A lone phenylalanine stands out in this binding site: it is the only aromatic residue there, set in a loop among small, polar and charged neighbors. The target that carried it was the molybdopterin synthase sulfur carrier subunit from a Chloroflexota bacterium, possibly one domain of the full protein. The family carries sulfur for molybdenum cofactor synthesis. The binder was a nanobody, a single antibody domain that reaches its target mainly through three loops, CDR1, CDR2 and CDR3. Nobody has tested these binders at the bench; the structures and the binding outcomes were all computed.

Target sequence: MDDNPQPAERKITMPILRVPTLLKYYLNGQTEVSVRGQTVAETLSDLTQQYPAIQTHLFDSSGKIRRHINLFLNAENIRDLNGLETPVSENDVIKVLPSVTGG

Starting nanobody sequence: QVQLVESGGGLVQPGGSLRLSCAASGSISSFRGVGWYRQAPGEQRESVASMYNGESTSYADSVKGRFTISRDNAKNTVALQMNSLKPEDTAVYYCHAWRSDRWSLLHYWGQGTQVTVSS

Residues were numbered sequentially along each chain as shown. The phenylalanine was target Phe59, and binder Leu105 in CDR3 packed against it, along with target Ala41, Leu44 and Ser45. Elsewhere in CDR3, binder Trp98 lay over target Ala41, Glu42 and Ser45, while binder Arg102 and Trp103 covered the stretch from target Ile78 to Leu84. In CDR1, binder Arg32 formed salt bridges with target Glu42 and Glu85. Each variant below was compared with the incumbent, the best design at that point.

The first variant carried Tyr52→Trp + Trp98→Tyr + Asp101→Gln, in CDR2, CDR3 and CDR3. Per the model, binding after these substitutions, relative to the incumbent, moved downward, and the starting design stayed in place. Trp98 had packed on target Ala41, Glu42 and Ser45 and hydrogen-bonded to Ser45; Tyr98 kept only Ala41. Trp52 moved from a light brush with Glu42 to packing on target Gln38, and position 101 still grazed Leu84 and Glu85. Tyrosine's smaller surface may have contributed, but the whole pose shifted, so no one substitution could be blamed.

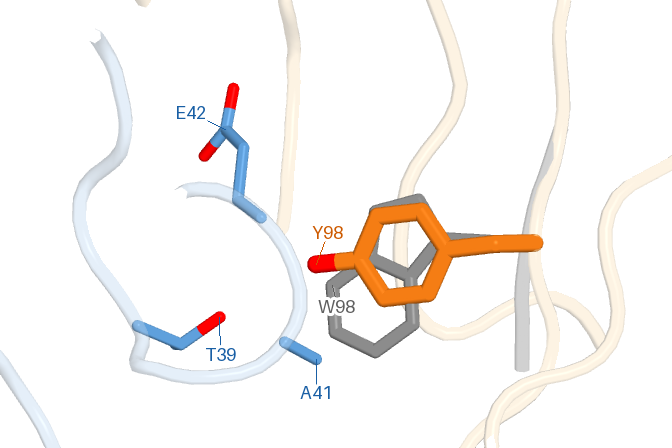
Trp98→Tyr near target Thr39, Ala41 and Glu42, with the old side chain gray, the new one orange, target residues blue, and the old binder laid onto the new pose. Only one of the repeated predictions is pictured each time, with dashes for its possible hydrogen bonds; the text follows the consensus of the predictions, so the two can differ.

Next came Arg32→Asp + Tyr52→Ser + Leu105→Ala. Were the binder to take on this trio, the predicted result would be a large loss of binding, so the incumbent was kept. The model found no dependable placement for the variant, leaving its new contacts unreadable. In the incumbent, Arg32 had paired with target Glu42 and Glu85, Tyr52 had brushed Glu42, and Leu105 had packed around Phe59. An acid at position 32 would probably have been repelled by those two glutamates, though the other substitutions could also have contributed.

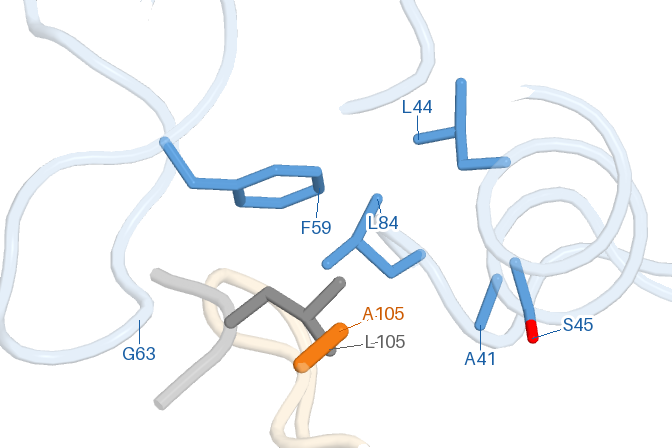
Leu105→Ala near target Ala41, Leu44, Ser45, Phe59, Gly63 and Leu84.

The third variant combined Arg32→Lys + Glu55→Asp + Arg99→Ser. The change was predicted to be neutral for binding, and it was not carried forward. Lys32 held a salt bridge with target Glu85 but lost its contacts with Glu42. Asp55, in CDR2, skimmed target Ala8 where Glu55 had made no steady contact, and position 99 had none before or after. Binder Tyr52 newly packed on target Arg10. Keeping a positive charge at position 32 may have helped the variant hold level.

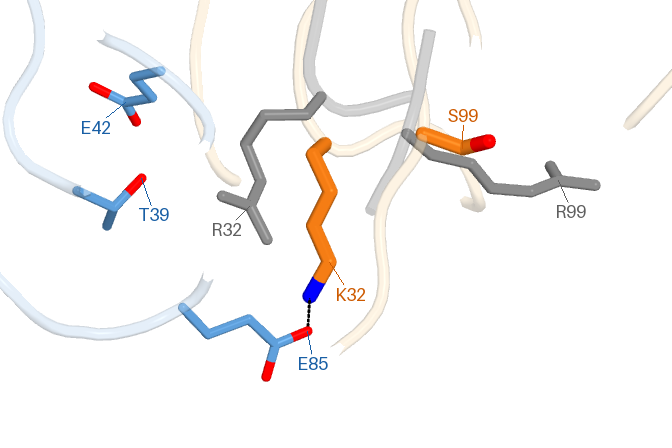
Arg32→Lys and Arg99→Ser near target Thr39, Glu42 and Glu85.

A single CDR3 substitution followed, Trp103→Ile. On the matter of this change, predicted binding was unaffected, and the incumbent remained. Trp103 had packed on target Ile65, Ile78, Arg79 and Gly83. Ile103 gave up that surface and packed on Lys64 instead, while the backbone-to-backbone hydrogen bond with target Ile65 survived. That retained bond may be part of why a much smaller side chain was tolerated.

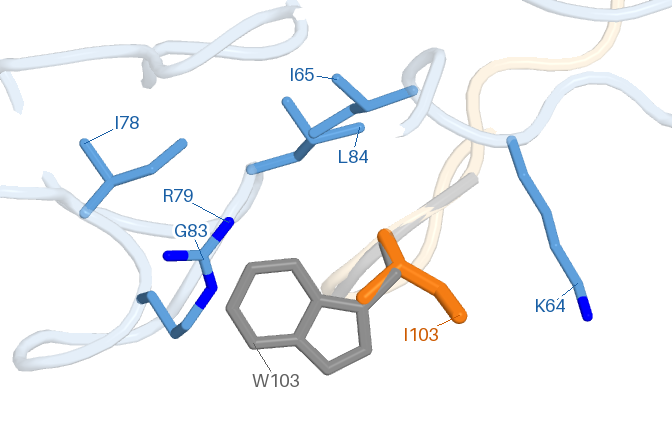
Trp103→Ile near target Lys64, Ile65, Ile78, Arg79, Gly83 and Leu84.

The next variant brought Arg32→Lys + Gly33→Ala + Asn53→Asp, in CDR1, CDR1 and CDR2. The computed interface against the target was likely better than that of the incumbent, and all three substitutions were carried forward. Lys32 kept its packing and salt bridge with target Glu42 but lost the bridge to Glu85, and it sat near the like charge of target Arg10. Asp53 lost the hydrogen bond Asn53 had made to Glu42, and position 33 touched nothing steadily. Meanwhile Tyr52 packed on Arg10, and the backbone of Thr57 bonded with that of target Ala8. The Tyr52 contact had also appeared in the neutral lysine variant, so it could not explain the gain alone; the cause stayed unresolved.

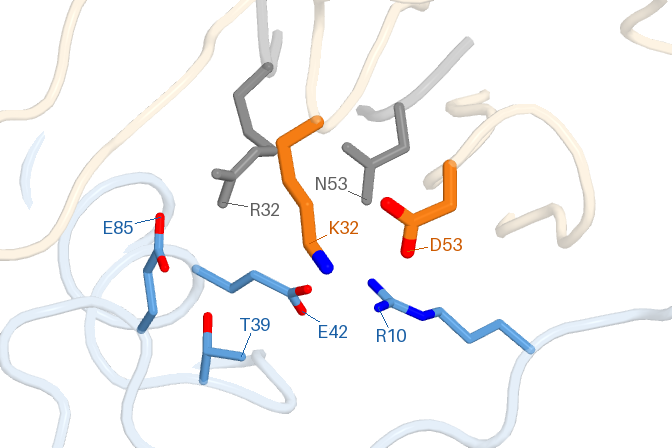
Arg32→Lys and Asn53→Asp near target Arg10, Thr39, Glu42 and Glu85.

Then came Thr57→Gln + Ser100→Ala + Leu105→Phe. Here's my read on the combination: probably a large loss in predicted affinity, with the incumbent unchanged. Gln57 kept its packing on target Pro7 and its backbone bonds with Ala8 and Arg10, but lost the side-chain hydrogen bond to the backbone of Ala8. Ala100 grazed target Ala41 and Glu85 just as Ser100 had. Phe105 stayed on Ser45 and Phe59, with its backbone bond to Gly63, but left Leu44. The larger ring may have fitted poorly, yet these modest contact changes did not fully account for so large a drop.

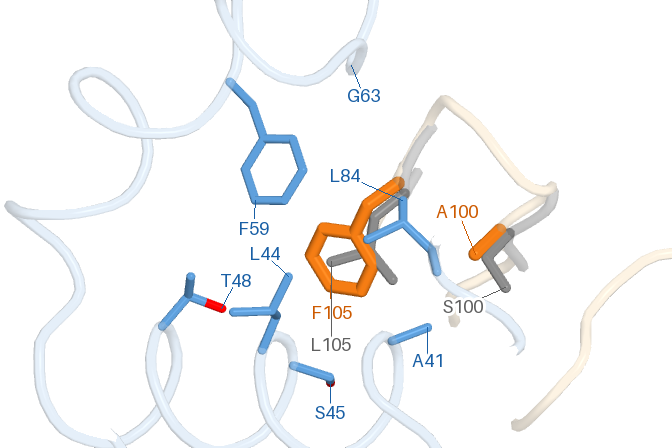
Leu105→Phe and Ser100→Ala near target Ala41, Leu44, Ser45, Thr48, Phe59, Gly63 and Leu84.

Position 57 was then changed alone, by Thr57→Leu. Per the model, binding after this substitution, relative to the incumbent, moved neither up nor down, and threonine stayed. Leu57 lost the same side-chain hydrogen bond to Ala8's backbone, while keeping the packing on target Pro7 and the backbone bonds with Ala8 and Arg10. The lost bond may have been offset by leucine's greasier surface against the proline.

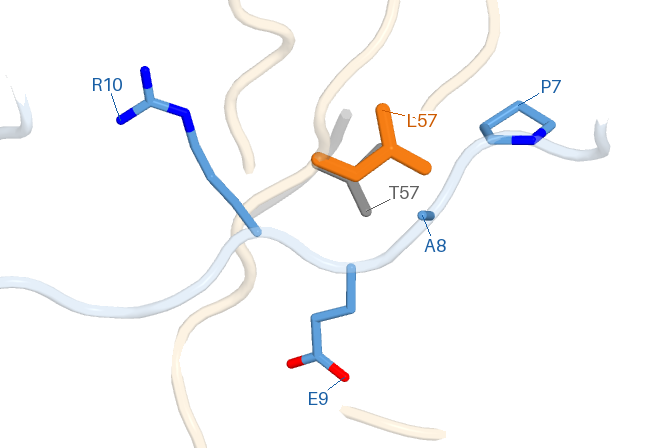
Thr57→Leu near target Pro7, Ala8, Glu9 and Arg10.

Another single substitution was Leu106→Gln, late in CDR3. Were the binder to take it on, the predicted result would be no change in binding, so leucine was retained. Leu106 had only skimmed target Ser62 and Gly63, whereas Gln106 hydrogen-bonded to the backbone of Ser62, as its polar side chain allowed. Binder His96 also came to pack on target Gln49. These added contacts brought no predicted benefit, and nothing in them showed why.

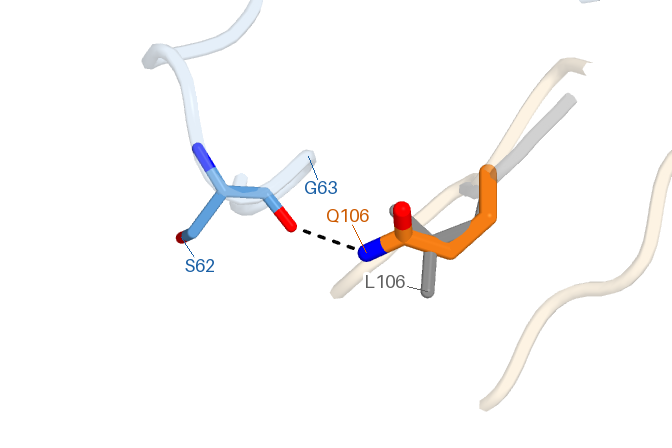
Leu106→Gln near target Ser62 and Gly63.

The following variant joined Ser58→Val + Asp101→Ser + His107→Phe. The change was predicted to be neutral for binding, and none of it was kept. Val58, in CDR2, packed on target Arg10 and Ile12, where Ser58 had merely brushed Arg36. Ser101 kept the faint contact with Leu84 and Glu85. Phe107 extended His107's packing on Ser45 to include Thr48 and Gln55. The wider hydrophobic contact might have been expected to help; the contacts did not reveal what canceled it.

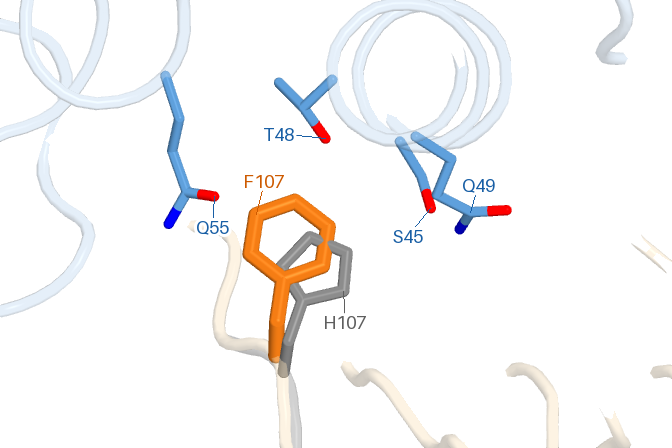
His107→Phe near target Ser45, Thr48, Gln49 and Gln55.

Lys32→Glu + Ser104→Tyr + Leu105→Val were tried together. On the matter of this set, predicted binding suffered badly, and the incumbent stood. Again the model could not settle the variant into a reliable position. Lys32 had paired with target Glu42, Ser104 had packed on Lys64, and Leu105 had packed on Leu44, Ser45 and Phe59. Placing a glutamate opposite Glu42 would replace attraction with repulsion, a likely but unisolated contributor.

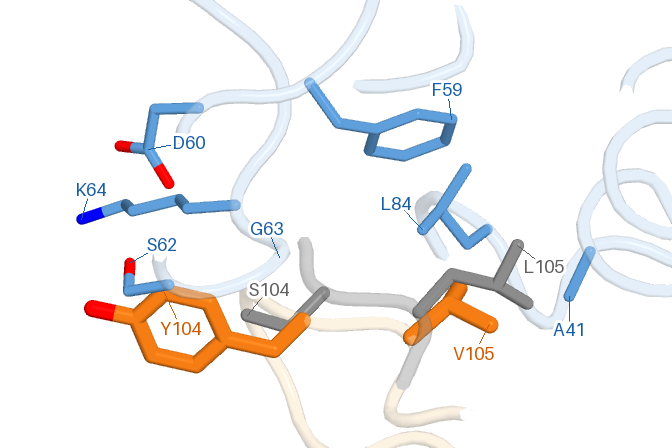
Leu105→Val and Ser104→Tyr near target Ala41, Phe59, Asp60, Ser62, Gly63, Lys64 and Leu84, with the variant laid onto the earlier design's pose.

In CDR2, Gly54→Asp was tested alone. The computed interface against the target was likely better than that of the incumbent, and Asp54 was carried forward. Gly54 had made no steady contact; Asp54 formed a salt bridge with target Arg10. Opposite charges meeting at this loop offered a plausible reason, and here the gain belonged to a single substitution.

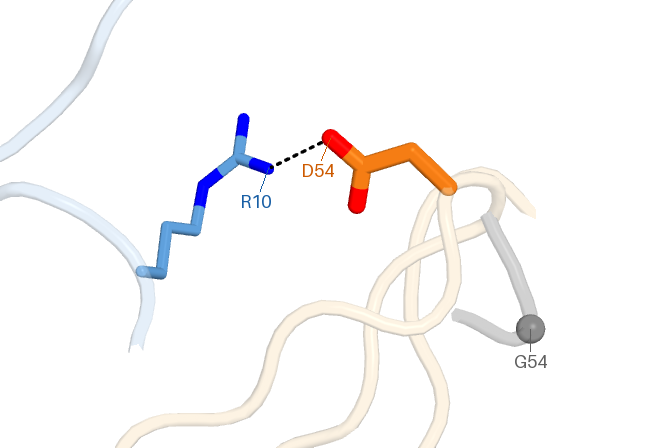
Gly54→Asp near target Arg10, with the old binder laid onto the new pose.

The same position then received Asp54→Glu. Here's my read: probably a loss in predicted affinity, so aspartate stayed. Glu54 made no steady contact with the target, and the salt bridge to Arg10 disappeared. Lys32 also lost its salt bridge with target Glu42 and moved away from Arg10. The charge was unchanged, so glutamate's extra length was the likelier problem.

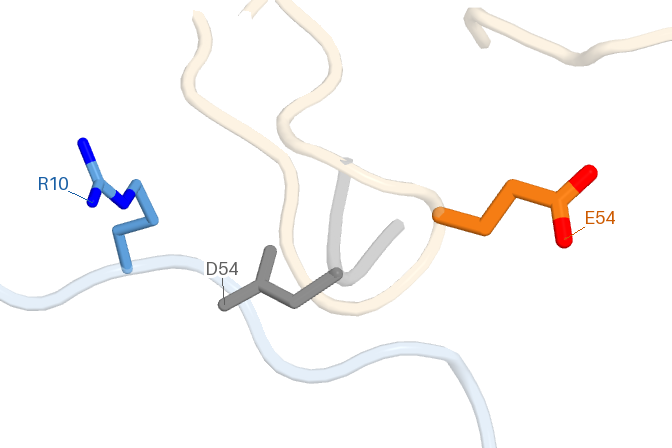
Asp54→Glu near target Arg10.

Position 103 returned with Trp103→Val. Per the model, binding after this substitution, relative to the incumbent, moved neither up nor down, and tryptophan was kept. Val103 left target Ile78, Arg79 and Gly83 for Lys64, again preserving the backbone bond with Ile65. Binder Arg102 took up packing on Gly83. As with isoleucine, that lasting backbone bond may have softened the loss of aromatic surface.

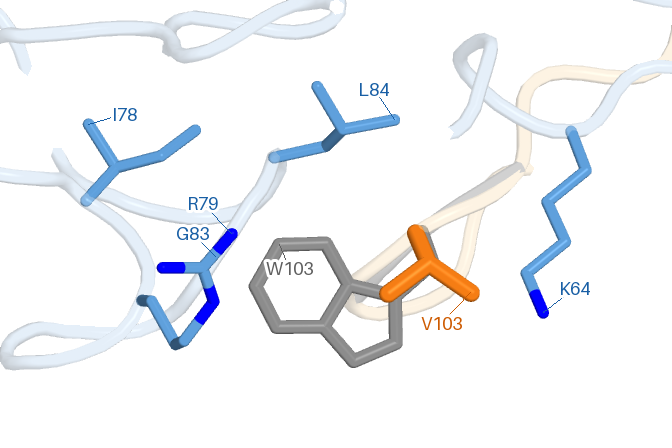
Trp103→Val near target Lys64, Ile78, Arg79, Gly83 and Leu84.

Three CDR3 positions changed in Trp98→Ser + Leu105→Ala + His107→Ile. Were the binder to take these on, the predicted result would be a large loss of binding, and the incumbent held. Ser98 retained only a trace of contact with target Ser45, in place of packing on Ala41, Glu42 and Ser45. Ala105 kept Phe59 and the backbone bond with Gly63 but lost Leu44 and Ser45; Ile107 still packed on Ser45. Lys32 switched its salt bridge from Glu42 to Glu85, and small contacts arose at Tyr37 and His96. Lost side-chain bulk at 98 and 105 was the probable theme, with the shares unknown.

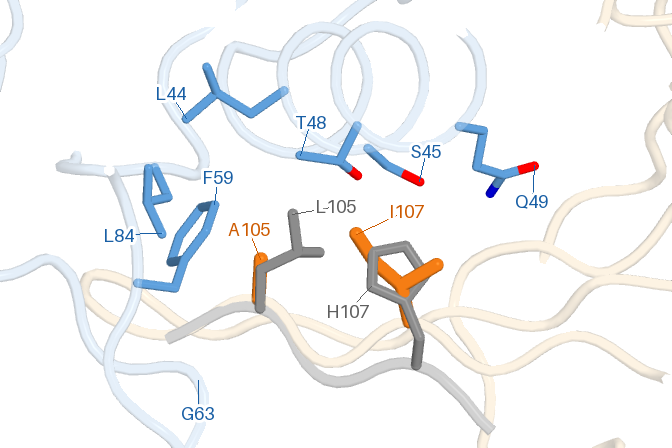
Leu105→Ala and His107→Ile near target Leu44, Ser45, Thr48, Gln49, Phe59, Gly63 and Leu84.

Asp54→Asn + Thr57→Ile + Arg102→Leu came next. The change was predicted to hurt binding badly, and it was set aside. Asn54 merely grazed target Arg10, Ile57 lost its backbone bonds with Ala8 and Arg10, and Leu102 lost the hydrogen bonds to Asn82 and to the backbone of Leu81. Leu102 did keep its packing on Asn82 and its backbone bond with Leu84. Lys32 also lost its bridge to Glu42. Removing charge and hydrogen-bonding ability probably mattered, but the three effects could not be separated.

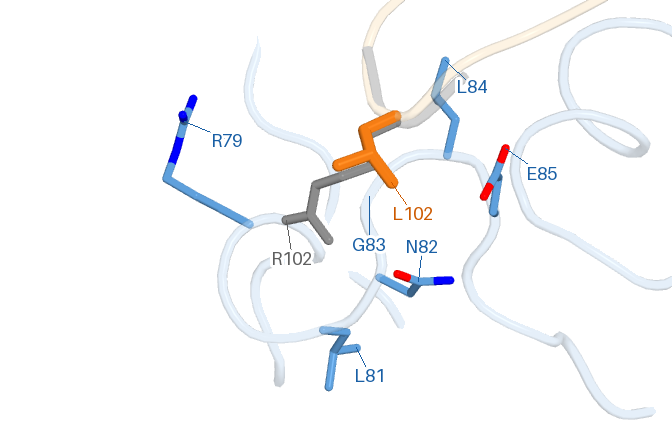
Arg102→Leu near target Arg79, Leu81, Asn82, Gly83, Leu84 and Glu85.

A gentler change at that CDR3 position was Arg102→Lys. On the matter of this substitution, predicted binding was unaffected, and arginine remained. Lys102 lost the hydrogen bond to Leu81's backbone but kept its hydrogen bond and packing with target Asn82, plus the backbone bond with Leu84. Lysine's retained charge and polarity may explain the tolerance.

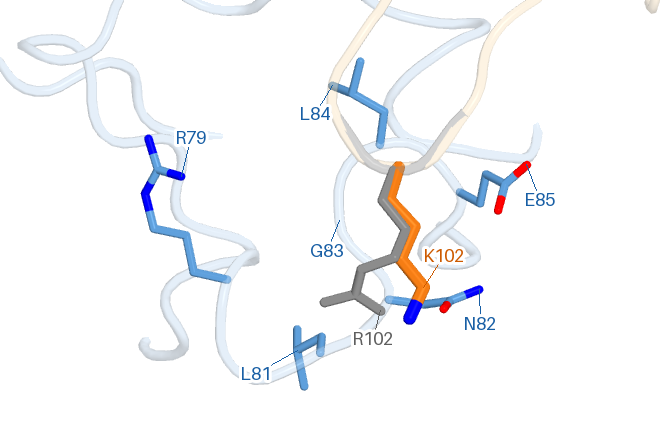
Arg102→Lys near target Arg79, Leu81, Asn82, Gly83, Leu84 and Glu85.

Another variant carried Ala33→Tyr + Ser56→Thr + Leu105→Ile. The computed interface against the target was likely better than that of the incumbent, and all three substitutions were carried forward. Tyr33 made no steady contact. Thr56 kept Ser56's hydrogen bond and packing with target Arg10 and added packing on Ala8. Ile105 held Phe59 and the backbone bond with Gly63, trading Leu44 and Ser45 for Ala41 and Leu84. Threonine's slightly larger side chain may have helped, but the gain belonged to the set.

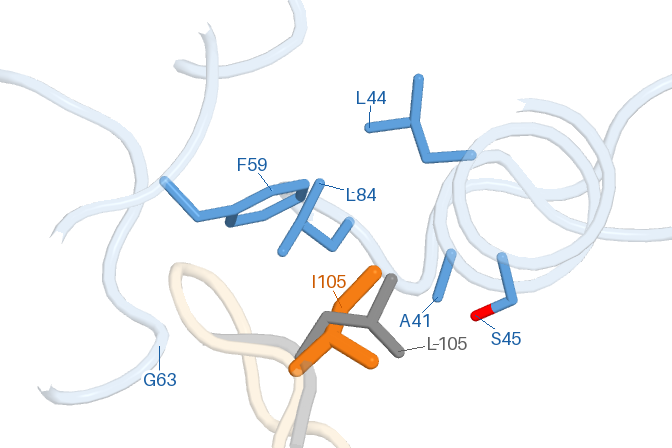
Leu105→Ile near target Ala41, Leu44, Ser45, Phe59, Gly63 and Leu84.

Thr56→Ile + Ser100→Asp + His107→Leu were then combined. Here's my read: probably a large loss in predicted affinity, leaving the incumbent untouched. The model gave no trustworthy placement, so only the former contacts could be read: Thr56 on target Ala8 and Arg10, Ser100 grazing Ala41 and Glu85, and His107 on Ser45. Isoleucine cannot make threonine's hydrogen bond to Arg10, one possible cause among three.

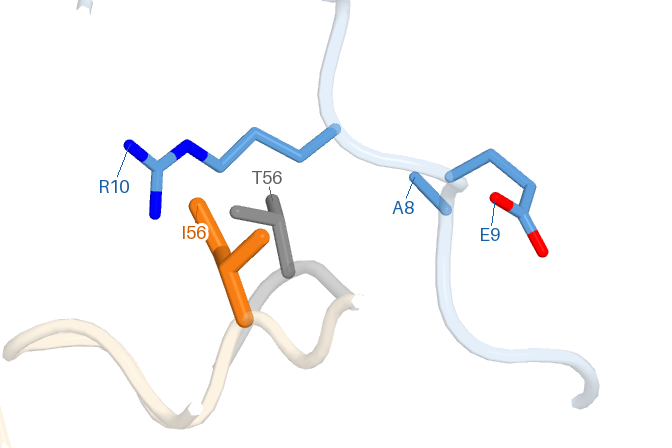
Thr56→Ile near target Ala8, Glu9 and Arg10.

The best design overall was therefore the one with Lys32, Tyr33, Asp53, Asp54, Thr56 and Ile105, predicted to bind far better than the starting nanobody.

Final nanobody sequence: QVQLVESGGGLVQPGGSLRLSCAASGSISSFKYVGWYRQAPGEQRESVASMYDDETTSYADSVKGRFTISRDNAKNTVALQMNSLKPEDTAVYYCHAWRSDRWSILHYWGQGTQVTVSS

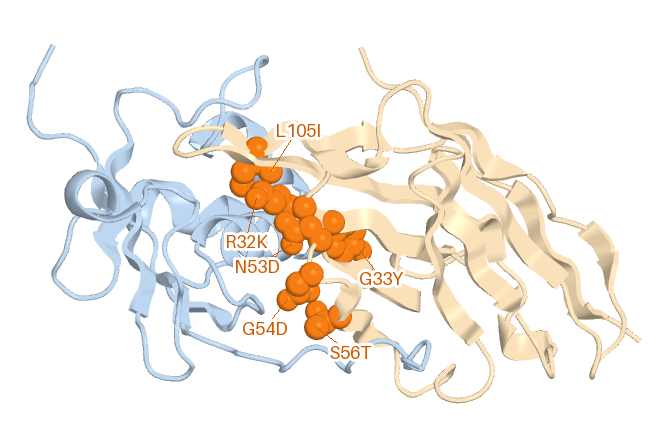
The whole final complex, with the target pale blue, the binder pale orange, and the side chains that differ from the start shown as orange spheres.

Overall, the predictions favored a binder that matched this target's charges loop by loop. Target Arg10 wanted an acid of the right length: aspartate at binder position 54 helped on its own, and glutamate there did not substitute for it. Beside it, position 56 suited a small side chain able to hydrogen-bond, with threonine part of a gain. Position 57 tolerated leucine, so its side-chain hydrogen bond seemed dispensable. Near target Glu42 and Glu85, position 32 favored lysine or arginine; both variants with an acid there fell sharply, though always in company.

Around target Phe59, position 105 called for a mid-sized hydrophobic side chain. Leucine served and isoleucine joined a gain, while alanine, phenylalanine and valine appeared only in large losses alongside other substitutions. Trp98 looked worth keeping for its broad aromatic contact, although neither replacement was tested alone. Position 102 favored a basic, hydrogen-bonding side chain, with lysine as good as arginine and leucine doubtful. Trp103, despite its wide contact, gave way to isoleucine or valine without predicted cost. The predictions thus advised against acids facing the glutamates, against shrinking several CDR3 anchors at once, and against assuming that more contacts meant better binding.